# Side-chain replacements in a minibinder for a DUF2141 protein

The target is a DUF2141 domain-containing protein from Methylotenera, possibly just one domain of it. The site is an exposed strand and its neighbouring loops, where a 76-residue minibinder is modelled laying a strand of its own. Structures and outcomes here all come from computation, with nothing measured in an assay.

The target sequence: MKTYKLLLAVCMAFFSLAATAQDAFRLSVNLEQVKNNKGNIFVELYSDPATFRKSAKAFKIIKTQAVEGASNVTFENLAAGTYAVLTYHDEDGNNEMNKRFGMIPTEGYGLSNNPKVMGPPSFKDSQFEVRQDTEISIHFNY

The starting binder: SDNLTVVYDRDGNIEEVYGDDPFARLIRRIMRRNRYRGRYSRRVQRILKRLVDIYDYLYDRYGPEFFRRLRRRLRR

The predicted pose of the binder on its target:
């Protein structure tokens, strides 16, 4: 009896977990007010508040060529969860993320939710939920 | 889109590449042929990163015209 019921419970748990993994979501990020076509834009996706704004610890990073005005990038296959986006405009095109002491970018930047905060941005101010295919817009600040 | 777009995972490894030019298509072909259980070996990652660096250099140096010429040579 116990091996049958245990096997059934494990199968049901595995099925539920597999079903959740199959519901991978798309996050579309509109990049707005980009100053020029110079260099690249980096879009950093964070899933862990403890790692926010620590570039080497981003969950995913998109690098794309800068397009003046507006453009769009997409993260595919995201699990349901809480995320935040930090984006940079690397105008010199050296393919390096220019950070001073892990602090404020020296070039154009943007944050999900476009928060108006005094001091260092927090994960809480930029966080949003992904529970279905989601679209957000981020305004660059120069 | 006509620009090379690269997605990096948390380890700084290339996960996906997008773009319509022949160089991007070549990179994606290499990725398809060398993907194992959703990943690439460290050697393949090194090759992919080098190809991305070459793309960036060529685009900066020669612009879209180089990639039009490359299309004729690759014939795919």
């Amino acid at each position: 009896m116990k091996t049958y019921k245990l096997l059934l419970a494990v199968c049901m748990a595995f099925f539920s977990l597999a079903a959740t993994a199959q519901d991978a979501f798309r996050l579309s990020v509109n990049l707005e007010q980009v100053k020029n076509n110079k260099g690249n834009i980096f879009v950093e996706l964070y899933s862990d508040p403890a790692t926010f704004r620590k570039s080497a610890k981003a969950f995913k990073i998109i690098k794309t060529q800068a397009v003046e005005g507006a453009s769009n990038v997409t993260f595919e296959n995201l699990a349901a969860g809480t995320y935040a986006v930090l984006t940079y405009h690397d105008e010199d095109g050296n393919n390096e993320m220019n950070k001073r002491f892990g602090m404020i970018p020296t070039e154009g930047y943007g944050l999900s939710n476009n928060p108006k905060v005094m001091g260092p941005p927090s994960f809480k101010d930029s966080q949003f939920e992904v529970r279905q295919d989601t679209e957000i817009s981020i305004h660059f600040n120069y | 889109s006509d620009n090379l777009t690269v997605v990096y995972d948390r380890d700084g490894n290339i996960e996906e590449v997008y773009g319509d030019d022949p160089f991007a298509r070549l990179i994606r072909r290499i990725m398809r042929r060398n993907r194992y259980r959703g990943r690439y070996s460290r050697r393949v990652q090194r090759i992919l990163k080098r190809l991305v660096d070459i793309y960036d250099y060529l685009y900066d140096r020669y612009g879209p015209e180089f990639f039009r010429r490359l299309r004729r040579r690759l014939r795919r």

At the outset, binder Val6, Tyr8 and Arg10 pair their backbones with target Lys63, Ile61 and Phe59. Each variant is built on and compared with the incumbent, the best design so far. Replacements are always in the binder.

## Val7 to Ala and Asp9 to Glu

Is this variant a poorer binder than the incumbent? Yes, a far poorer one, by prediction. Val7 rests against target Ile62, while Asp9 only grazes target Phe59. Alanine offers less hydrophobic surface and suits strands less well, but the variant has no reliable pose, and either replacement could be responsible.

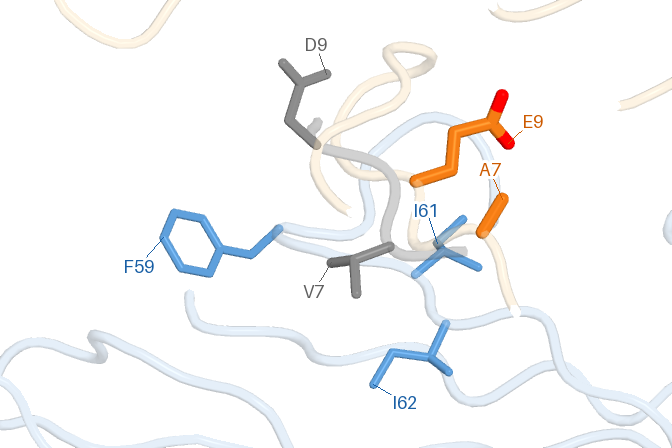
Val7 to Ala and Asp9 to Glu laid onto the earlier pose, with old side chains gray, new ones orange, and target Phe59, Ile61 and Ile62 blue. Here and below, any dashes link polar atoms that lie close in one sampled model; the description keeps to bonds found in a majority of the models.

## Tyr8 to Lys

Might Tyr8 to Lys weaken binding? Yes, predicted binding is much weaker. Tyr8 lies against target Ile61, and with lysine the binder finds no convincing placement. A flexible, charged chain is probably a poor cover for that hydrophobic residue.

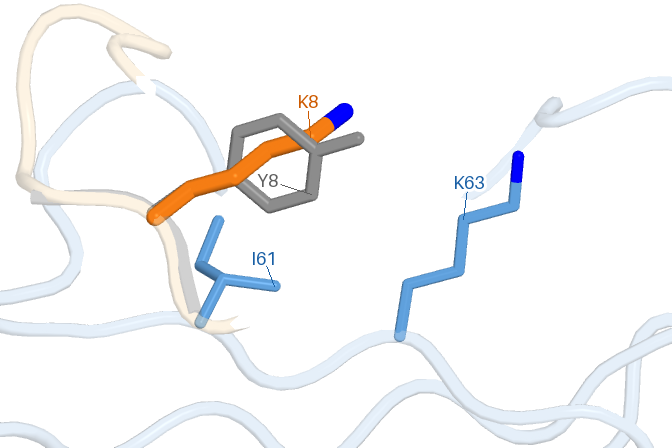
Tyr8 to Lys, near target Ile61 and Lys63.

## Val7 to Ile and Tyr8 to Ile

What do these two isoleucines do to binding? They impair it in the model. Ile7 touches target Lys60 as well as Ile62, and Ile8 retains the backbone pairing and packing with target Ile61. The contacts don't explain the loss, though the missing aromatic ring is a candidate.

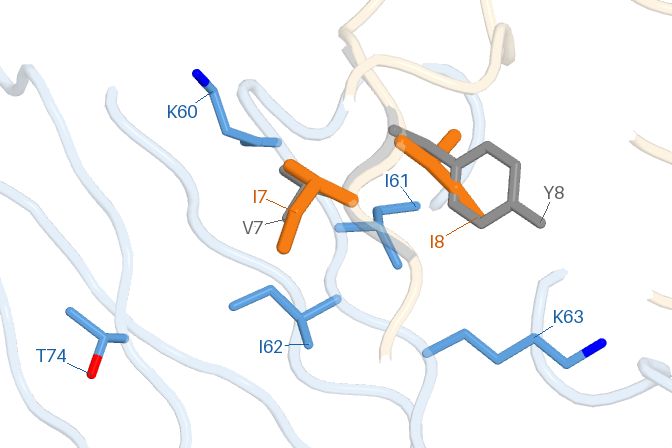
Val7 to Ile and Tyr8 to Ile, with target Lys60, Ile61, Ile62 and Lys63.

## Tyr8 to His

Does Tyr8 to His compromise binding? Yes, the predicted loss is severe. Tyrosine's contact with target Ile61 gives way to an uncertain pose. Histidine is aromatic but smaller and more polar, so a ring alone seems insufficient.

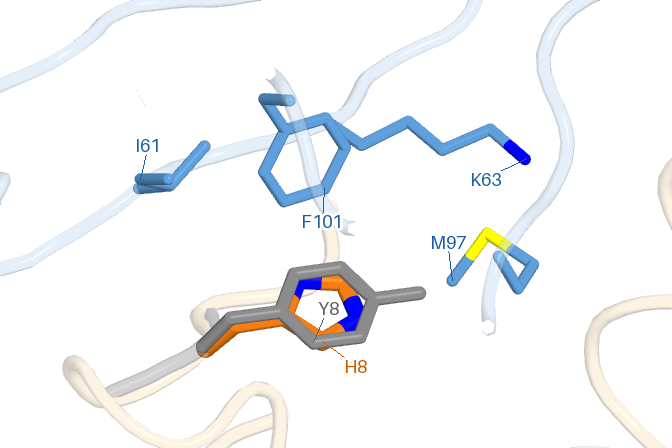
Tyr8 to His, among target Ile61, Lys63, Met97 and Phe101.

## Arg10 to Trp and Asp56 to Asn

Say we introduce both: gain, loss or no real change? A large predicted loss. Arg10 packs against target Phe59, and Asp56 forms a salt bridge with target Lys63 and a hydrogen bond with target Asn95. No dependable pose remains. Tryptophan's bulk or the missing negative charge could account for that.

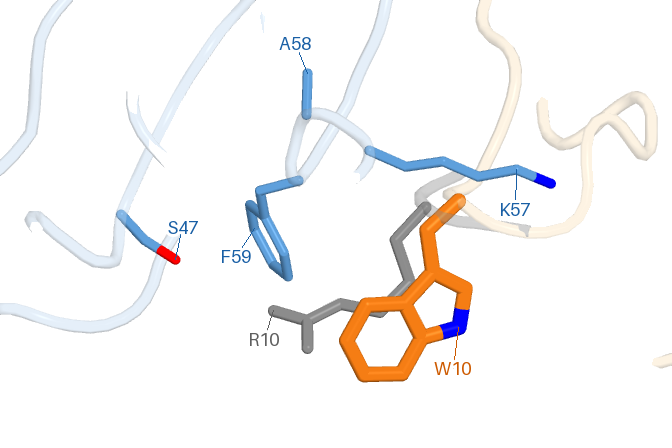
Arg10 to Trp, beside target Lys57, Ala58 and Phe59.

## Glu15 to Gln

Is the Glu15 to Gln variant a poorer binder? Yes, it is predicted to be. The salt bridge to target Lys60 becomes a neutral hydrogen bond. New contacts from binder Tyr55 and Asp56 to target Gln65 apparently fail to make up for the charge.

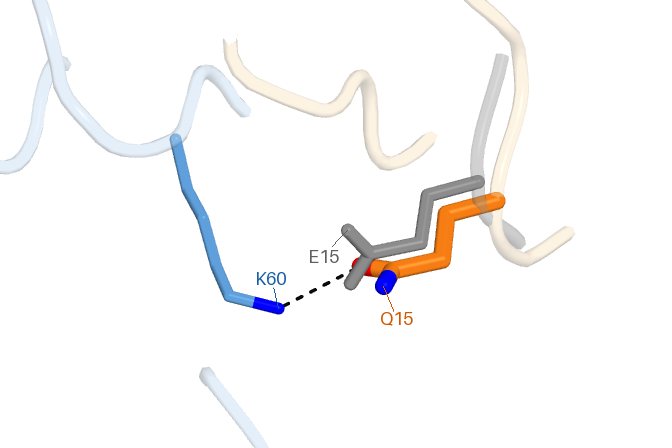
Glu15 to Gln, with target Lys60.

## Glu15 to Arg

Could Glu15 to Arg make the binder weaker? Yes, weaker in the model. Arginine abandons target Lys60, plausibly because like charges repel, and binder Arg10 loses its backbone bond to target Phe59. Binder Tyr55 and Asp56 again pick up target Gln65.

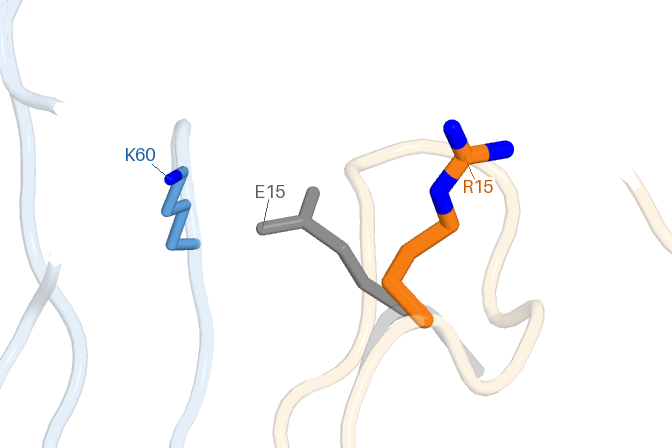
Glu15 to Arg, with target Lys60.

## Tyr8 to Glu and Arg10 to Met

How do these replacements affect binding? They sharply impair the prediction. Both residues sit in the pairing with target Ile61 and Phe59, and the variant cannot be placed reliably. Trouble with glutamate would fit the other polar replacements of Tyr8, but methionine's share is unknown.

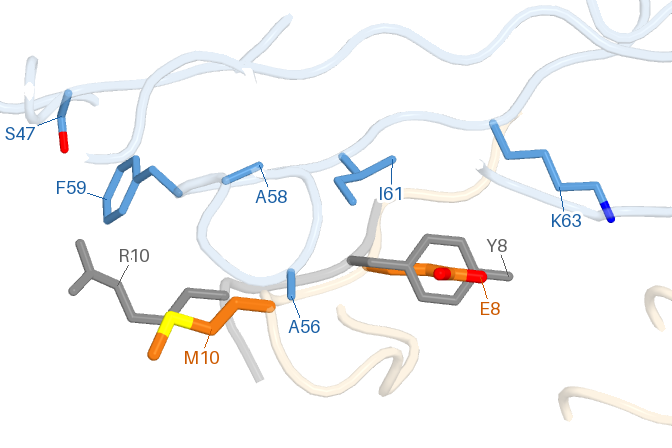
Tyr8 to Glu and Arg10 to Met, with target Phe59, Ile61 and Lys63.

## Asp60 to Gln

Does Asp60 to Gln compromise binding? No, it is a predicted improvement. On the binder's second helix, Asp60 has no lasting target contact, whereas glutamine hydrogen-bonds to the backbone of target Asp92. Greater reach and one less negative charge near that aspartate may both help. This variant becomes the incumbent.

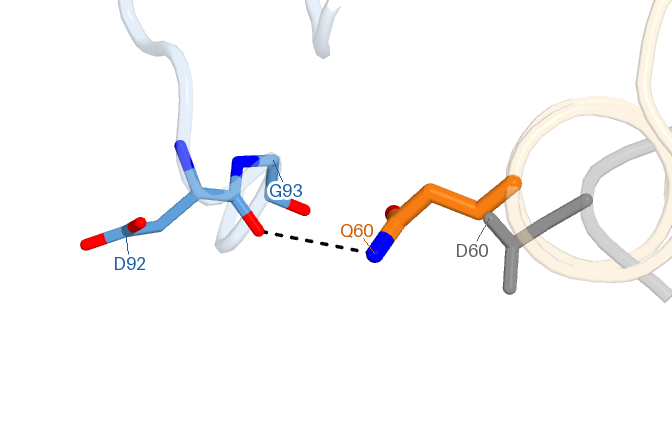
Asp60 to Gln, near target Asp92 and Gly93.

## Leu4 to Met and Gln60 to Asp

Suppose we make this pair: gain, loss or neither? A computed loss. Leu4, just before the binder's first strand, bonds through its backbone to target Gln65, which methionine merely brushes. Asp60 gives up the bond to target Asp92, and binder Asp56 loses target Asn95. Undoing the previous gain could suffice to explain this.

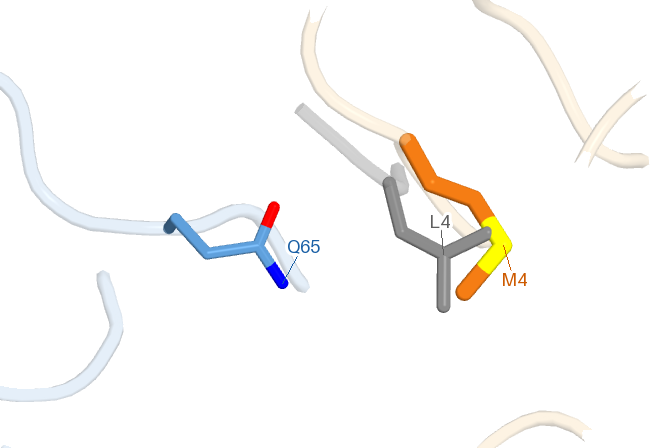
Leu4 to Met, with target Gln65.

## Asn3 to Arg and Tyr40 to Val

Is this variant poorer than the incumbent? No, it is a better binder by prediction. Asn3 simply lies against target Gln65. The longer arginine packs along target Thr64, Gln65 and Val67, hydrogen-bonding to Thr64 and the backbones of Gln65 and Asn72. Binder Tyr8 gains target Lys63, while binder Asp56 loses target Asn95.

Neither residue at binder position 40 holds a target contact, so arginine is the likelier cause, though it is not tested alone. Both replacements carry forward.

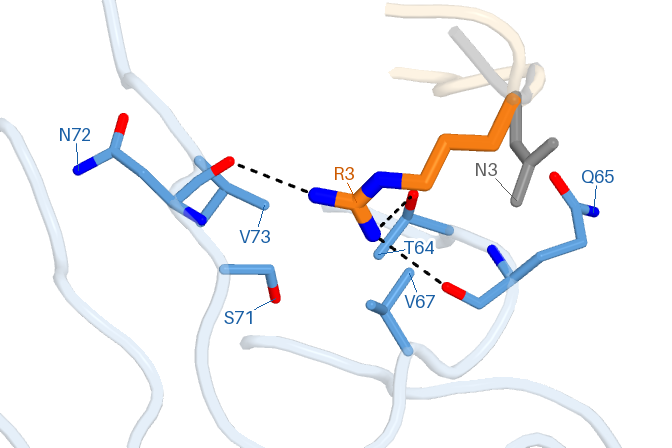
Asn3 to Arg, with target Thr64, Gln65, Val67 and Asn72.

## Arg10 to Tyr and Val52 to Glu

Might these replacements weaken binding? Yes, the model has it weaker. Tyr10 keeps the backbone bond to target Phe59 but shifts its packing to target Lys57. Glu52 forms a salt bridge with target Lys63, which valine hardly reaches, and binder Arg3 loses target Asn72. An added salt bridge does not guarantee a better design.

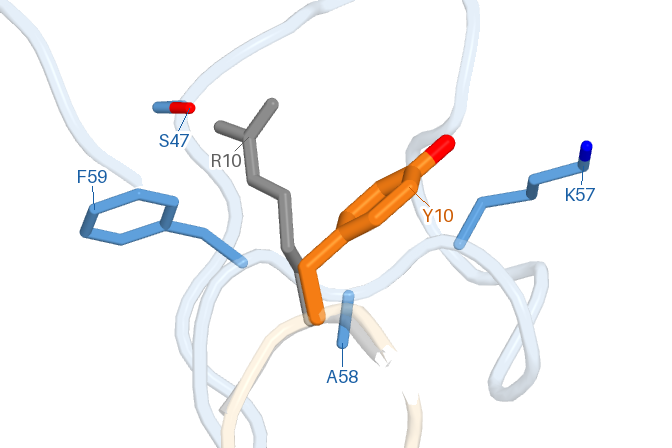
Arg10 to Tyr, beside target Lys57, Ala58 and Phe59.

## Leu4 to Ala

What does Leu4 to Ala do to binding? It lowers the predicted strength. The backbone bond to target Gln65 disappears, as it does in the methionine variant, and binder Arg3 lets go of target Asn72. Leucine's branched shape may hold this loop in position.

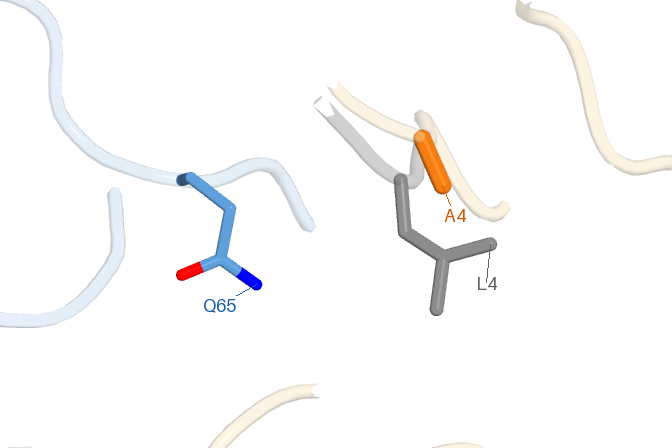
Leu4 to Ala, with target Gln65.

## Arg10 to Ile and Gln60 to Phe

Does this pair compromise binding? Yes, according to the prediction. Ile10 keeps the backbone bond to target Phe59 but no longer packs there. Gln60, by now only skimming target Gly39 and Gly93, becomes a ring against target Asp92, an unpromising partner for it. Binder Arg3 also loses target Asn72. Either replacement may be at fault.

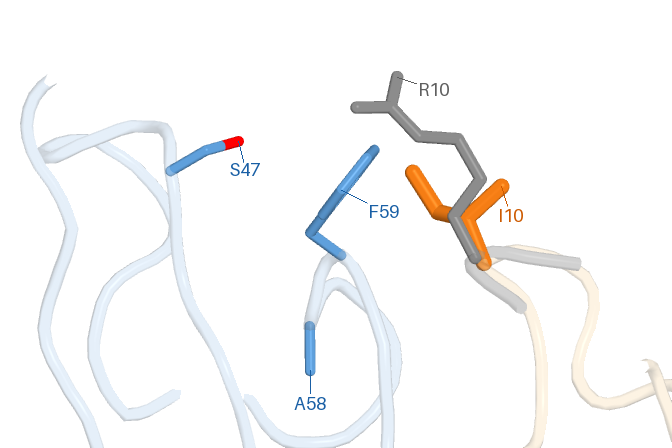
Arg10 to Ile, beside target Ser47, Ala58 and Phe59.

## Tyr8 to Phe

Say we swap Tyr8 for Phe: gain, loss or no real change? No real change is predicted, and the incumbent stays. Phenylalanine preserves the contacts with target Ile61 and Lys63 and adds target Met97, suggesting that the large hydrophobic ring matters and the hydroxyl does not. Binder Arg3 loses target Asn72 here too, so that bond seems dispensable.

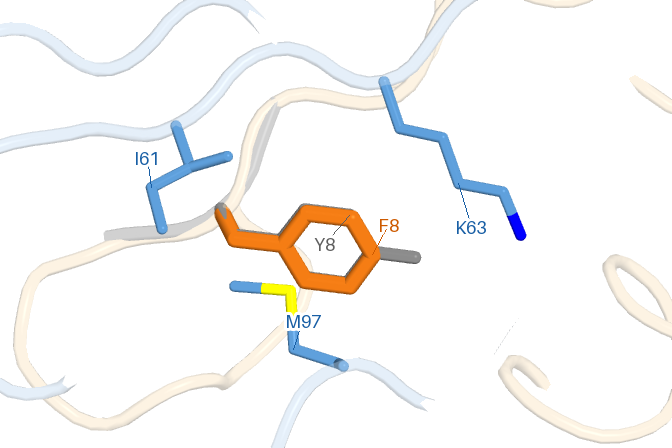
Tyr8 to Phe, among target Ile61, Lys63 and Met97.

## Asp21 to Asn and Tyr55 to His

Is this variant a poorer binder? No, it is predicted to be better. Binder position 21 stays clear of the target, and His55 only grazes target Gln65, where tyrosine packs. Binder Arg3 sheds some contact with target Thr64 and Gln65, and binder Tyr8 loses target Lys63. The contacts leave the gain unexplained, and both replacements enter the incumbent.

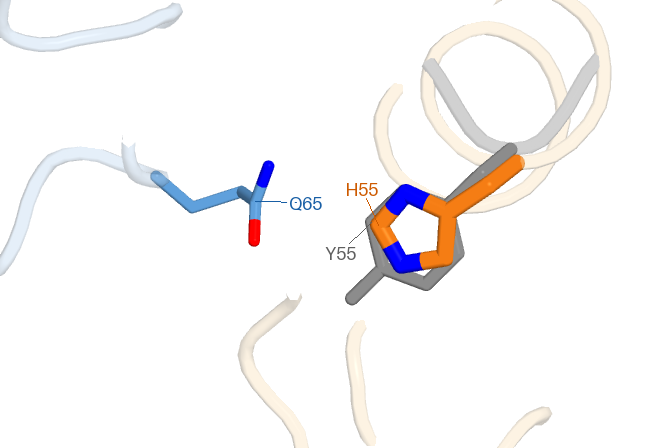
Tyr55 to His, with target Gln65.

## Glu15 to Gln and Val52 to Ile

Would these two make the binder weaker? Not weaker, just equivalent in the model, so neither is kept. Gln15 again trades the salt bridge with target Lys60 for a hydrogen bond, and Ile52, like valine, scarcely meets target Lys63. Either isoleucine or the intervening replacements may offset glutamine's earlier cost.

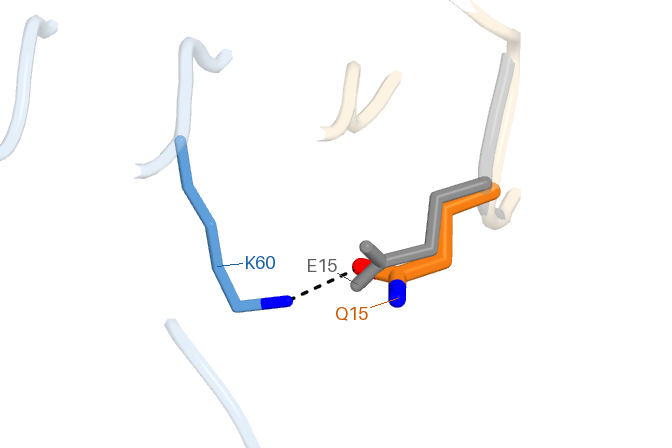
Glu15 to Gln, with target Lys60.

## Arg3 to Ala and Tyr59 to Ala

What do these alanines do to binding? They impair it, by prediction. Arg3's hold on target Thr64, Gln65 and Val67 dwindles to slight contact, as does Tyr59's packing on target Gln65. Binder Asp56 loses its bond to target Gln65, although binder Tyr8 regains target Lys63. Stripping the cover from Gln65 probably matters, but the two contributions cannot be separated.

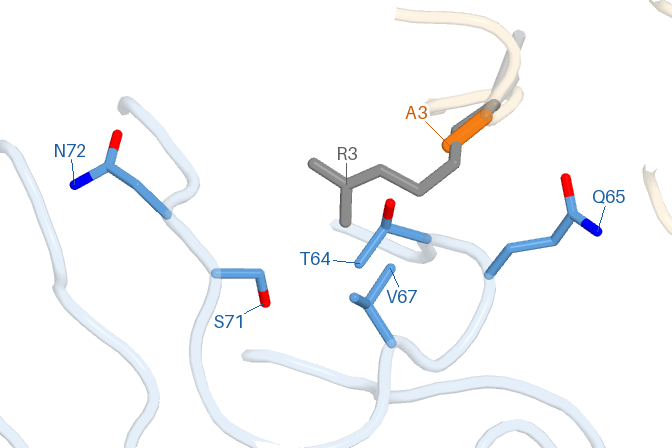
Arg3 to Ala, with target Thr64, Gln65 and Val67.

## What this target wants

The best design carries Asn3 to Arg, Asp21 to Asn, Tyr40 to Val, Tyr55 to His and Asp60 to Gln. It is predicted to bind far better than the start, with a confidently modelled interface.

Its sequence: SDRLTVVYDRDGNIEEVYGDNPFARLIRRIMRRNRYRGRVSRRVQRILKRLVDIHDYLYQRYGPEFFRRLRRRLRR

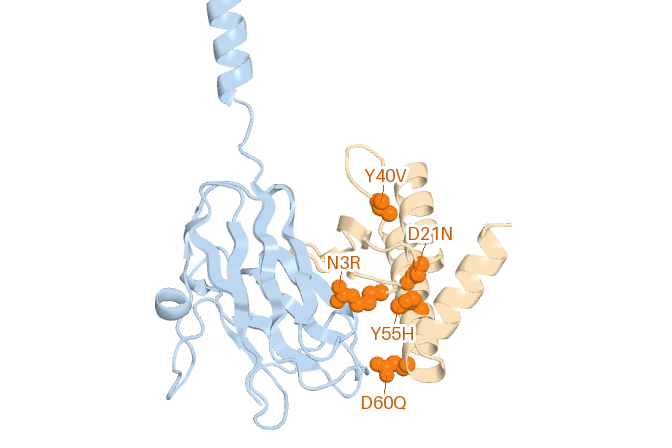
The final complex, with the target pale blue, the binder pale orange and the side chains that differ from the start as orange spheres.

The predictions favor a binder strand paired along target Phe59 to Lys63, with Thr5 bonding to target Thr64 and Val7 against target Ile62. Binder position 8 is the clearest requirement: tyrosine or phenylalanine over target Ile61, avoiding lysine and histidine.

At one end of the strand, they favor a long Arg3 and a backbone-positioning Leu4, with Tyr59 also covering target Gln65. At the other, Arg10 is worth keeping, though it is only ever replaced alongside another residue.

Binder Glu15 and Asp56 supply acidic partners for target Lys60 and Lys63. Neutral glutamine at 15 is tolerated in one setting, while arginine fares worse. Near target Asp92, binder position 60 does better with glutamine than aspartate. Above all, the predictions favor preserving the paired strand and its packing over simply adding contacts.